Reshaping a nanobody against a Bacteroidota acyltransferase

The starting design is a nanobody that rests against a patch of strands and loops on an acyltransferase from Bacteroidota, gripping it mainly with CDR2 and CDR3. Every structure and binding outcome here comes from prediction, and none has been measured.

The target sequence is MFVTRLKQIYCKLELLFLTYKISKIAILKGANIVFSRSTSILLKNGAQKENLVIEDNCKIHGRIILSNEGKIFFGKYTHIGPSTIIGALNRIYIGEYTTIAPNVRIMDNNNHPVNPVDRYKMSLSPHNAPYRQWYYSESASIYIGKNVWIGEYARICKGVTIGDNSIVAANSIVTRNVPSGCIVAGNPAKVVKEHIENIPQRIE

The starting nanobody is EVQLVESGGGLVQAGGSLRLFCAASGFTLRGAVIAWLRQAPGKRREWVALIWDGGRAFYADSVKDRFTISRDNAKNTVSLQMNSLKPEDTAIYFCARKDGAEYDLWGQGTQVTVSS

Folding the sequences together gives this model.
Amino acid sequence: MFVTRLKQIYCKLELLFLTYKISKIAILKGANIVFSRSTSILLKNGAQKENLVIEDNCKIHGRIILSNEGKIFFGKYTHIGPSTIIGALNRIYIGEYTTIAPNVRIMDNNNHPVNPVDRYKMSLSPHNAPYRQWYYSESASIYIGKNVWIGEYARICKGVTIGDNSIVAANSIVTRNVPSGCIVAGNPAKVVKEHIENIPQRIE
Amino acid sequence: EVQLVESGGGLVQAGGSLRLFCAASGFTLRGAVIAWLRQAPGKRREWVALIWDGGRAFYADSVKDRFTISRDNAKNTVSLQMNSLKPEDTAIYFCARKDGAEYDLWGQGTQVTVSS
């Protein structure tokens, strides 16, 4: 047996083992779902595996965190780059064929409460008190459409809806809804191009 | 001027159906994200359903498979079809325009009462 064949067998076995481990903490609704050593899935504070649903042909190389009643759905053919963090306290929906670059942050919550009194209580509490948990922060569900491209180092804030076919430019901070078929950029992100279906095709 | 107006509320027996309407004036619903929320007596306002500019809809778990949100951009309306109604669905129902985490336009609400 040549070294190339042995390497192929080991890669297959590694993928099967990783997929088996993840199937204990997520609902895998399809075939050809790819994970890697950069994949991390954490269910916290009573989150259930039924709250994390991954459809077929997804490639998930980032960190996925569900807390409490948090739900995440990955539509088919989605790609999540390494070092990206997707964290749900409420709900994050990611539509099919969406590509999320490395080092993106998609968080449906503020991590910590905005009210200053709550933050004093959090800081003055014993280290094992629950007040640093996301449960005590403001949150709102995120909905990402199909065929969206989210550029490297972007942040998608709580409550945002991103329309189909849109692009979030690298390093952008998205605090407001993004219409379909546009490019947004900046901090805060603003529409910088519309009707991107009119850009000439490059693939025959 | 710019407003949302709900209609279609009323009294209905448990197991019955009701259709709510949300009419926009002073702006076009095309491109807008519209939600239905409800507030039961003594409870905080809760999200029920959302429809985005492409027509894809999302529902709270408590109403999934019983309620259907839809939009008619030509009539500048959003509707909420509520089937298999339960007494726990009794509430004032509001439609609202959503932009990011903020609801920047609210209707006055319409009462739905489900008798047992």

Residues are numbered sequentially along each chain, without an antibody numbering scheme. In CDR2, the binder's Trp52 lies across the target's Tyr143, Ile144, Gly145 and Thr161, while Phe58 leans on target Tyr93 and Tyr143. Binder Arg56 hydrogen-bonds to Tyr93, and Asp53 to Ser180. From CDR1, Val33 touches target Thr161. CDR3, from Lys98 to Ala101, runs along the target's Lys158, Gly159, Arg176 and Asn177, largely through backbone hydrogen bonds. Framework Asp61 forms salt bridges with target Lys71 and Arg91. Each mutant is built on the working design, the best so far, and compared with it.

Phe58Leu/Ala101Asn/Glu102Pro probably impairs binding severely. Before the change, binder Phe58 sits against target Tyr93 and Tyr143, Ala101 touches Lys158, and Glu102 only grazes Arg176. Afterwards the nanobody has no reliable placement, so there are no new contacts to read. Losing an aromatic ring or stiffening CDR3 with proline could each be costly, but the three mutations cannot be separated here.

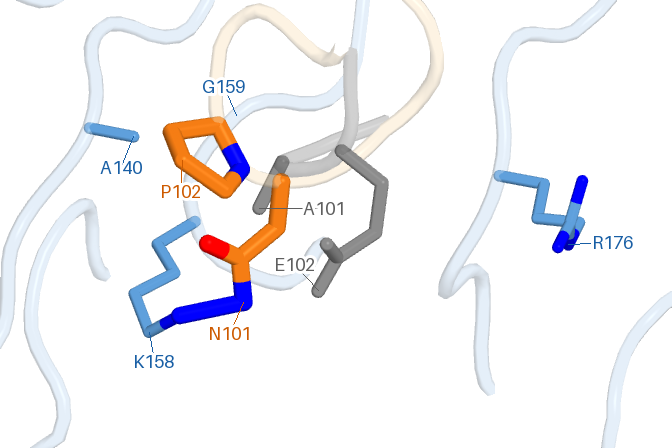
Ala101Asn and Glu102Pro near target Lys158, Gly159 and Arg176, with old side chains in gray, new ones in orange and target residues in blue. In every panel, a dashed line is a polar contact in that particular model; only those that persist from model to model count as bonds in the text.

As for Ala101Asp, the binder is predicted to end up binding worse. The aspartate keeps alanine's contact with target Lys158 and adds a salt bridge to it. That looks attractive, but a carboxylate must shed water to enter an interface, and pairing with a flexible lysine may not repay the cost.

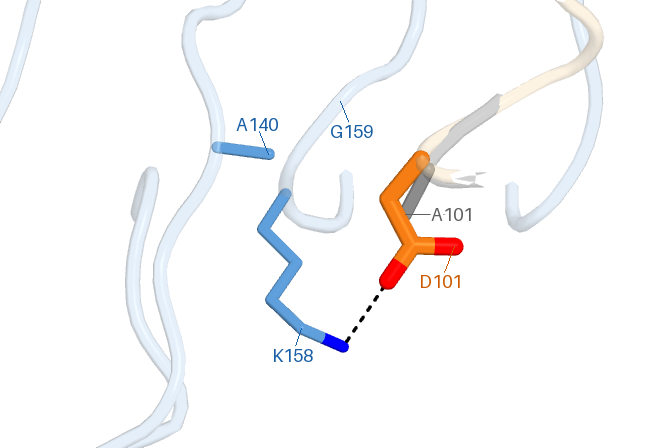
Ala101Asp beside target Ala140, Lys158 and Gly159.

The Phe58Gly change is expected to hurt binding. Glycine has no side chain to lay against target Tyr93 and Tyr143, and the position loses steady contact. Elsewhere, binder Trp52 comes away from Gly145, and Asp61 loses its salt bridges to Lys71 and Arg91. The ring seems to help seat this whole side of the nanobody.

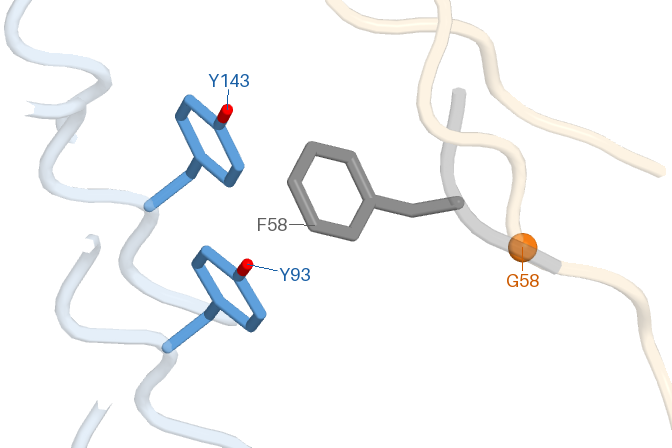
Phe58Gly with target Tyr93 and Tyr143.

Given Gly100Val, the mutant is expected to fall far short of the working design in binding the target. The glycine hydrogen-bonds through its backbone to target Asn177, whereas the valine mutant has no dependable binding pose. Valine branches right next to the backbone, so it may crowd this close approach or disfavor the shape CDR3 needs.

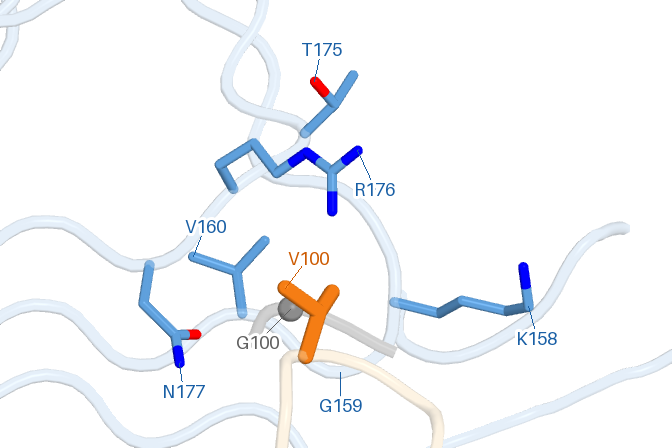
Gly100Val among target Lys158, Gly159, Arg176 and Asn177.

The Ala101Lys mutant, modelled in complex with the target, is seemingly a much weaker binder. Alanine's contact with target Lys158 gives way to a complex that cannot be placed with confidence. Repulsion between the lysines is plausible, but since aspartate also fares poorly, the broader inference is that this spot prefers a small, uncharged side chain.

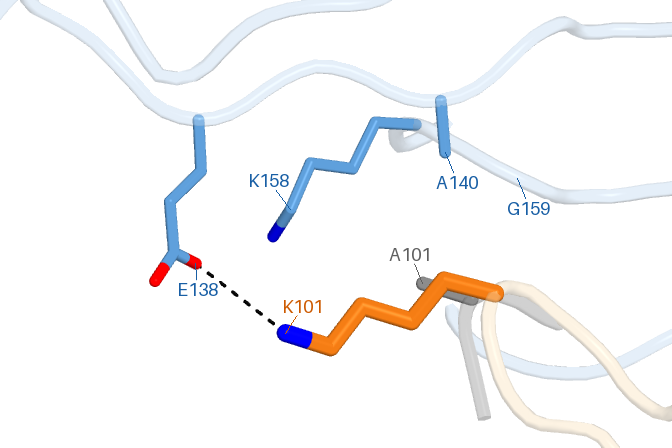
Ala101Lys near target Glu138, Ala140 and Lys158.

Val33Leu probably impairs binding greatly. The CDR1 valine rests on target Thr161, and with leucine no trustworthy pose emerges. Both side chains are hydrophobic, so shape is the likelier problem: leucine reaches farther and may not fit the space. The starting design is still the working design.

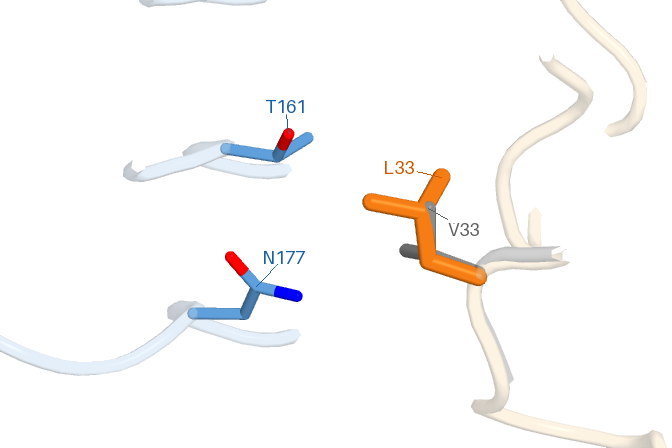
Val33Leu beside target Thr161 and Asn177.

As for Arg56Tyr, the binder ends up binding far better in the prediction. Arginine packs against target Tyr93 and hydrogen-bonds to it. Tyrosine keeps that packing, reaches Asp164, and hydrogen-bonds to both Asp164 and the backbone of Lys146. Binder Leu50 also comes to rest on Tyr143, although Asp61 loses its bridge to Arg91. A neutral polar residue may suit this mixed surface better than a long positive one near target Lys146. Tyr56 enters the working design.

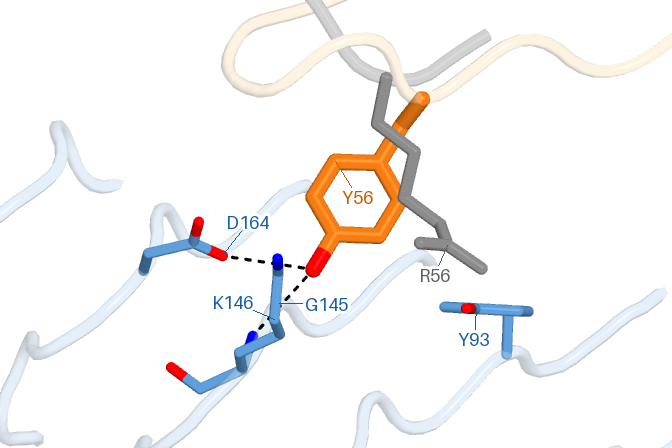
Arg56Tyr with target Tyr93, Gly145, Lys146 and Asp164.

The Trp52Leu change is predicted to help binding. In the working design, tryptophan spreads over target Tyr143 to Gly145 and Thr161 to Gly163, while leucine touches only Thr161. However, the binder's framework Trp47 now packs against Arg91, Tyr93 and Tyr143. Binder Tyr56 gives up its contact with Tyr93 and its hydrogen bonds to Lys146 and Asp164. One reading is that the bulky ring at 52 props the surfaces apart, and leucine lets the nanobody settle more favorably. Leu52 is carried forward alongside Tyr56.

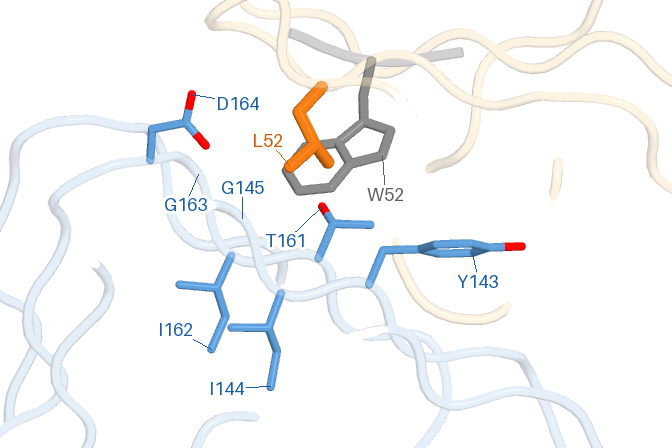
Trp52Leu between the target's Tyr143 to Gly145 and Thr161 to Asp164 segments.

Given Asp99Gln, the mutant is expected to roughly equal the working design in binding the target. At this stage the CDR3 aspartate only brushes target Asn177, and glutamine does the same. With so little contact, the charge appears to matter little, and Asp99 stays.

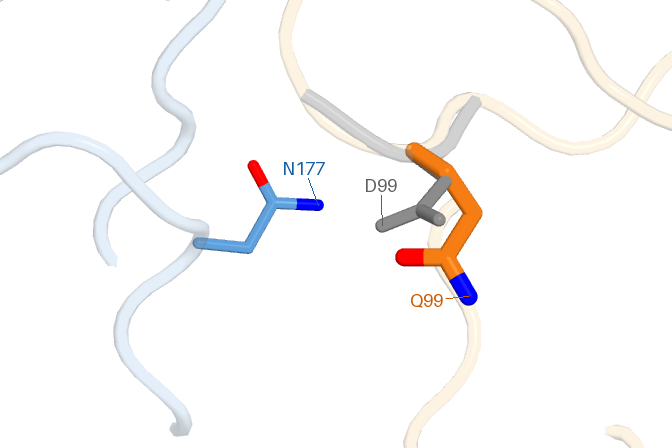
Asp99Gln next to target Asn177.

The Tyr56Thr mutant, modelled with the target, is seemingly no different as a binder. With Leu52 present, Tyr56 lies against target Gly95, Glu96, Lys146 and Asp164 and hydrogen-bonds to the Glu96 backbone. Threonine trades all this for hydrogen bonds to Asp164 from its side chain and backbone, and binder Ala101 slips off Lys158. The even exchange suggests that the earlier gain at 56 does not depend on an aromatic ring. The working design keeps Tyr56.

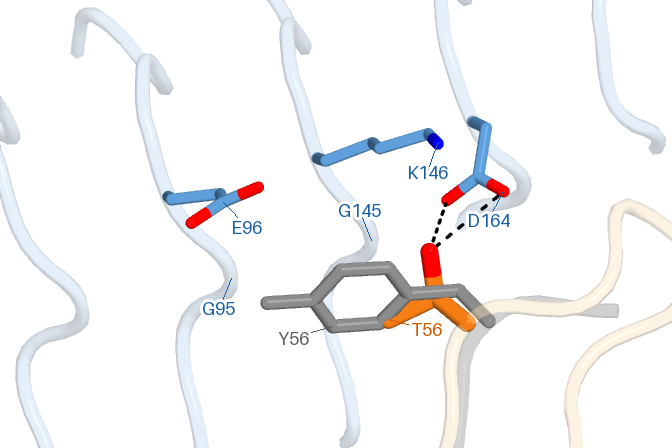
Tyr56Thr with target Gly95, Glu96, Lys146 and Asp164.

Asp53Glu probably impairs binding. The CDR2 aspartate nestles against target Pro179 and Ser180, hydrogen-bonding to the serine's side chain and backbone. Glutamate keeps the bonds but loses the packing, and the nanobody shifts. Binder Leu52 gains contact with Tyr143, Tyr56 with Lys146 and Asp61 with Lys71, but Trp47 leaves Arg91, Tyr93 and Tyr143. The longer side chain apparently holds on to Ser180 only by displacing the rest of the binder.

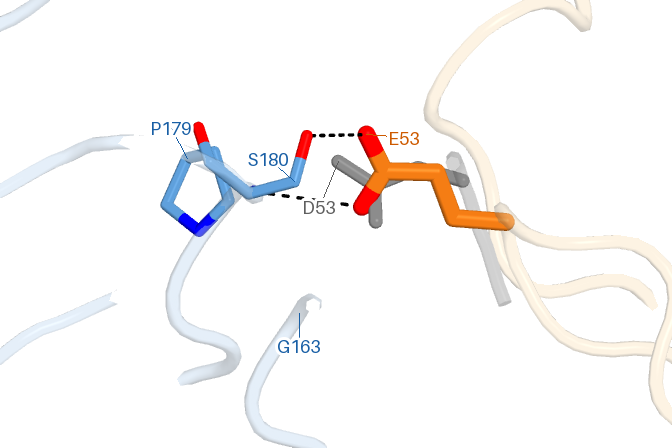
Asp53Glu beside target Gly163, Pro179 and Ser180.

As for Tyr56Thr/Phe58Tyr/Ala101Asp, the binder is predicted to end up binding about as well as before. Thr56 again hydrogen-bonds to target Asp164. Phe58 rests on Tyr93, Gly95 and Tyr143, whereas Tyr58 packs on Phe73, Tyr93 and Tyr143 and hydrogen-bonds to the backbones of Gly95 and Ile144. Asp101 bridges to Lys158 and touches Ala140. Binder Asp61 regains target Lys71, while binder Lys64 loses a salt bridge to target Glu55. Since Ala101Asp alone is unfavorable on the starting design, it may be cancelling a gain in CDR2. The set is not kept.

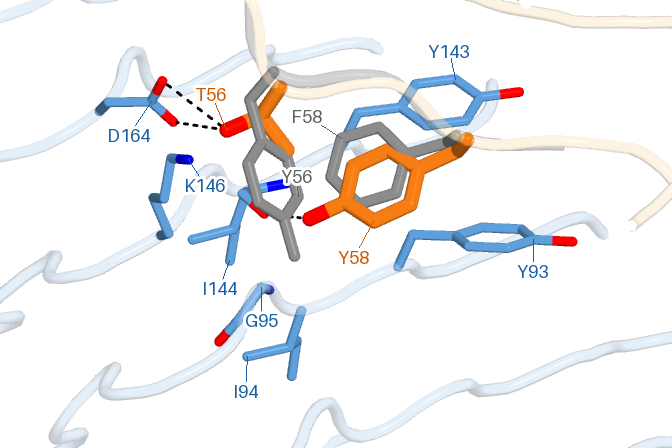
Phe58Tyr and Tyr56Thr with target Tyr93, Gly95, Tyr143, Ile144 and Asp164.

The Phe58Ile change is expected to hurt binding badly. Of phenylalanine's partners, target Tyr93, Gly95 and Tyr143, isoleucine retains only Tyr143. The pose moves and binder Trp47 loses its patch, a loss that new contacts from Leu52, Tyr56 and Asp99 evidently do not offset. Together with the glycine result, this suggests that 58 needs a flat aromatic ring, and that being hydrophobic is not enough.

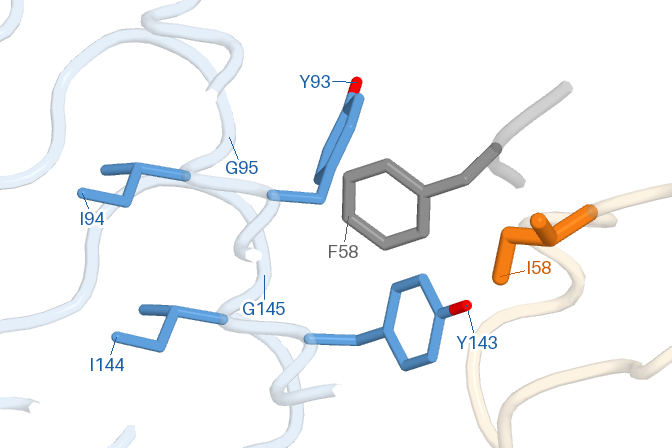
Phe58Ile with target Tyr93, Gly95 and Tyr143.

Given Gly54Asp, the mutant is expected to fall short of the working design in binding the target. This CDR2 glycine scarcely reaches target Asp164 and Ser180. Aspartate presses against both, bringing its negative charge close to that of Asp164, and repulsion is a likely explanation. Binder Tyr56 picks up contact with Gly145, while Phe58 loses Gly95.

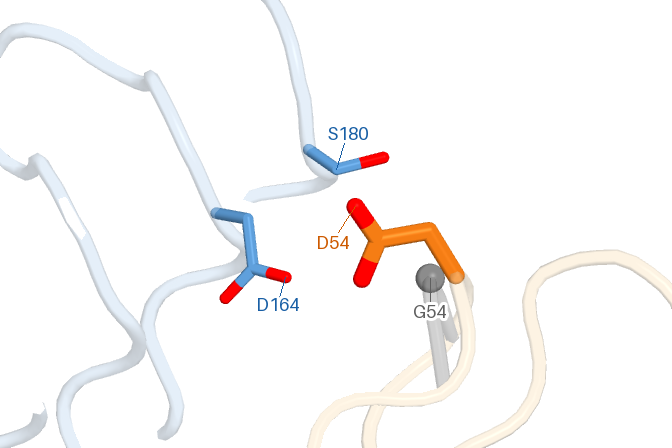
Gly54Asp beside target Asp164 and Ser180.

The Tyr56Thr/Phe58Tyr/Gly100Ala mutant, modelled in complex with the target, is seemingly a stronger binder. Thr56 exchanges tyrosine's broad contact for a hydrogen bond to target Asp164. Tyr58 again packs on Phe73, Tyr93 and Tyr143 and bonds to the Gly95 and Ile144 backbones. Ala100 preserves glycine's backbone bond to Asn177, so a methyl group appears to fit where valine does not. The backbone of binder Tyr59 now bonds to Tyr93, Asp61 bridges to Lys71 and Lys98 packs on Gly159, though Lys64 loses Glu55. Tyrosine's added hydrogen bonds are an appealing explanation, but neither Phe58Tyr nor Gly100Ala is tested alone, so the credit belongs to the combination. All three mutations are kept.

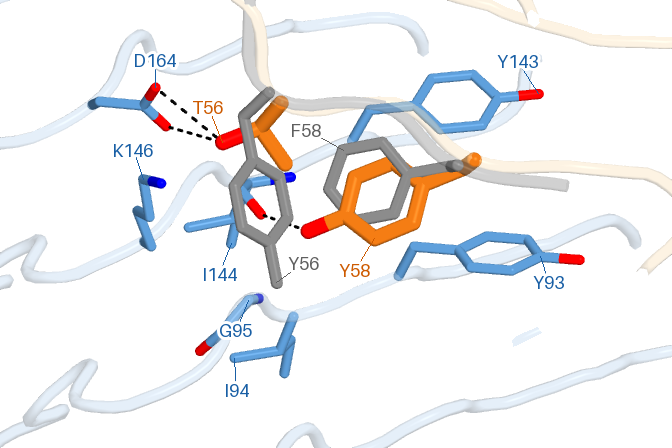
Phe58Tyr and Tyr56Thr among target Tyr93, Gly95, Tyr143, Ile144, Lys146 and Asp164.

That mutant is the best design overall. It differs from the start by Trp52Leu/Arg56Thr/Phe58Tyr/Gly100Ala and is predicted to bind far better, with a confidently modelled interface.

Its sequence is EVQLVESGGGLVQAGGSLRLFCAASGFTLRGAVIAWLRQAPGKRREWVALILDGGTAYYADSVKDRFTISRDNAKNTVSLQMNSLKPEDTAIYFCARKDAAEYDLWGQGTQVTVSS

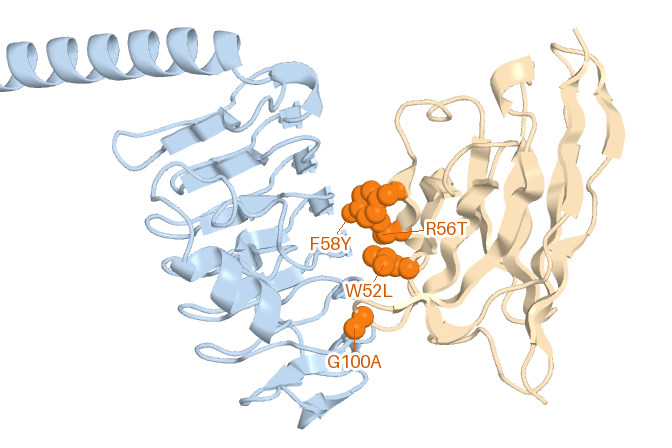
The whole final complex, with the target in pale blue, the binder in pale orange and the side chains that differ from the start as orange spheres.

For this target, the predictions favor an aromatic ring at binder position 58, lying against target Tyr93 and Tyr143, with tyrosine also able to bond to the nearby backbone. They favor leucine over tryptophan at 52, which goes with framework Trp47 reaching the same tyrosines, and a neutral, hydroxyl-bearing tyrosine or threonine at 56, near target Asp164. Short side chains are preferred for Asp53 against Ser180 and Val33 against Thr161. In CDR3, Lys98 and a glycine or alanine at 100 hold target Asn177 through the backbone, alanine suits 101 beside Lys158, and 99 accepts aspartate or glutamine. The predictions argue against lengthening 33 or 53, putting valine at 100, removing the ring at 58, placing an acid at 54 next to Asp164, or giving 101 a charge of either sign.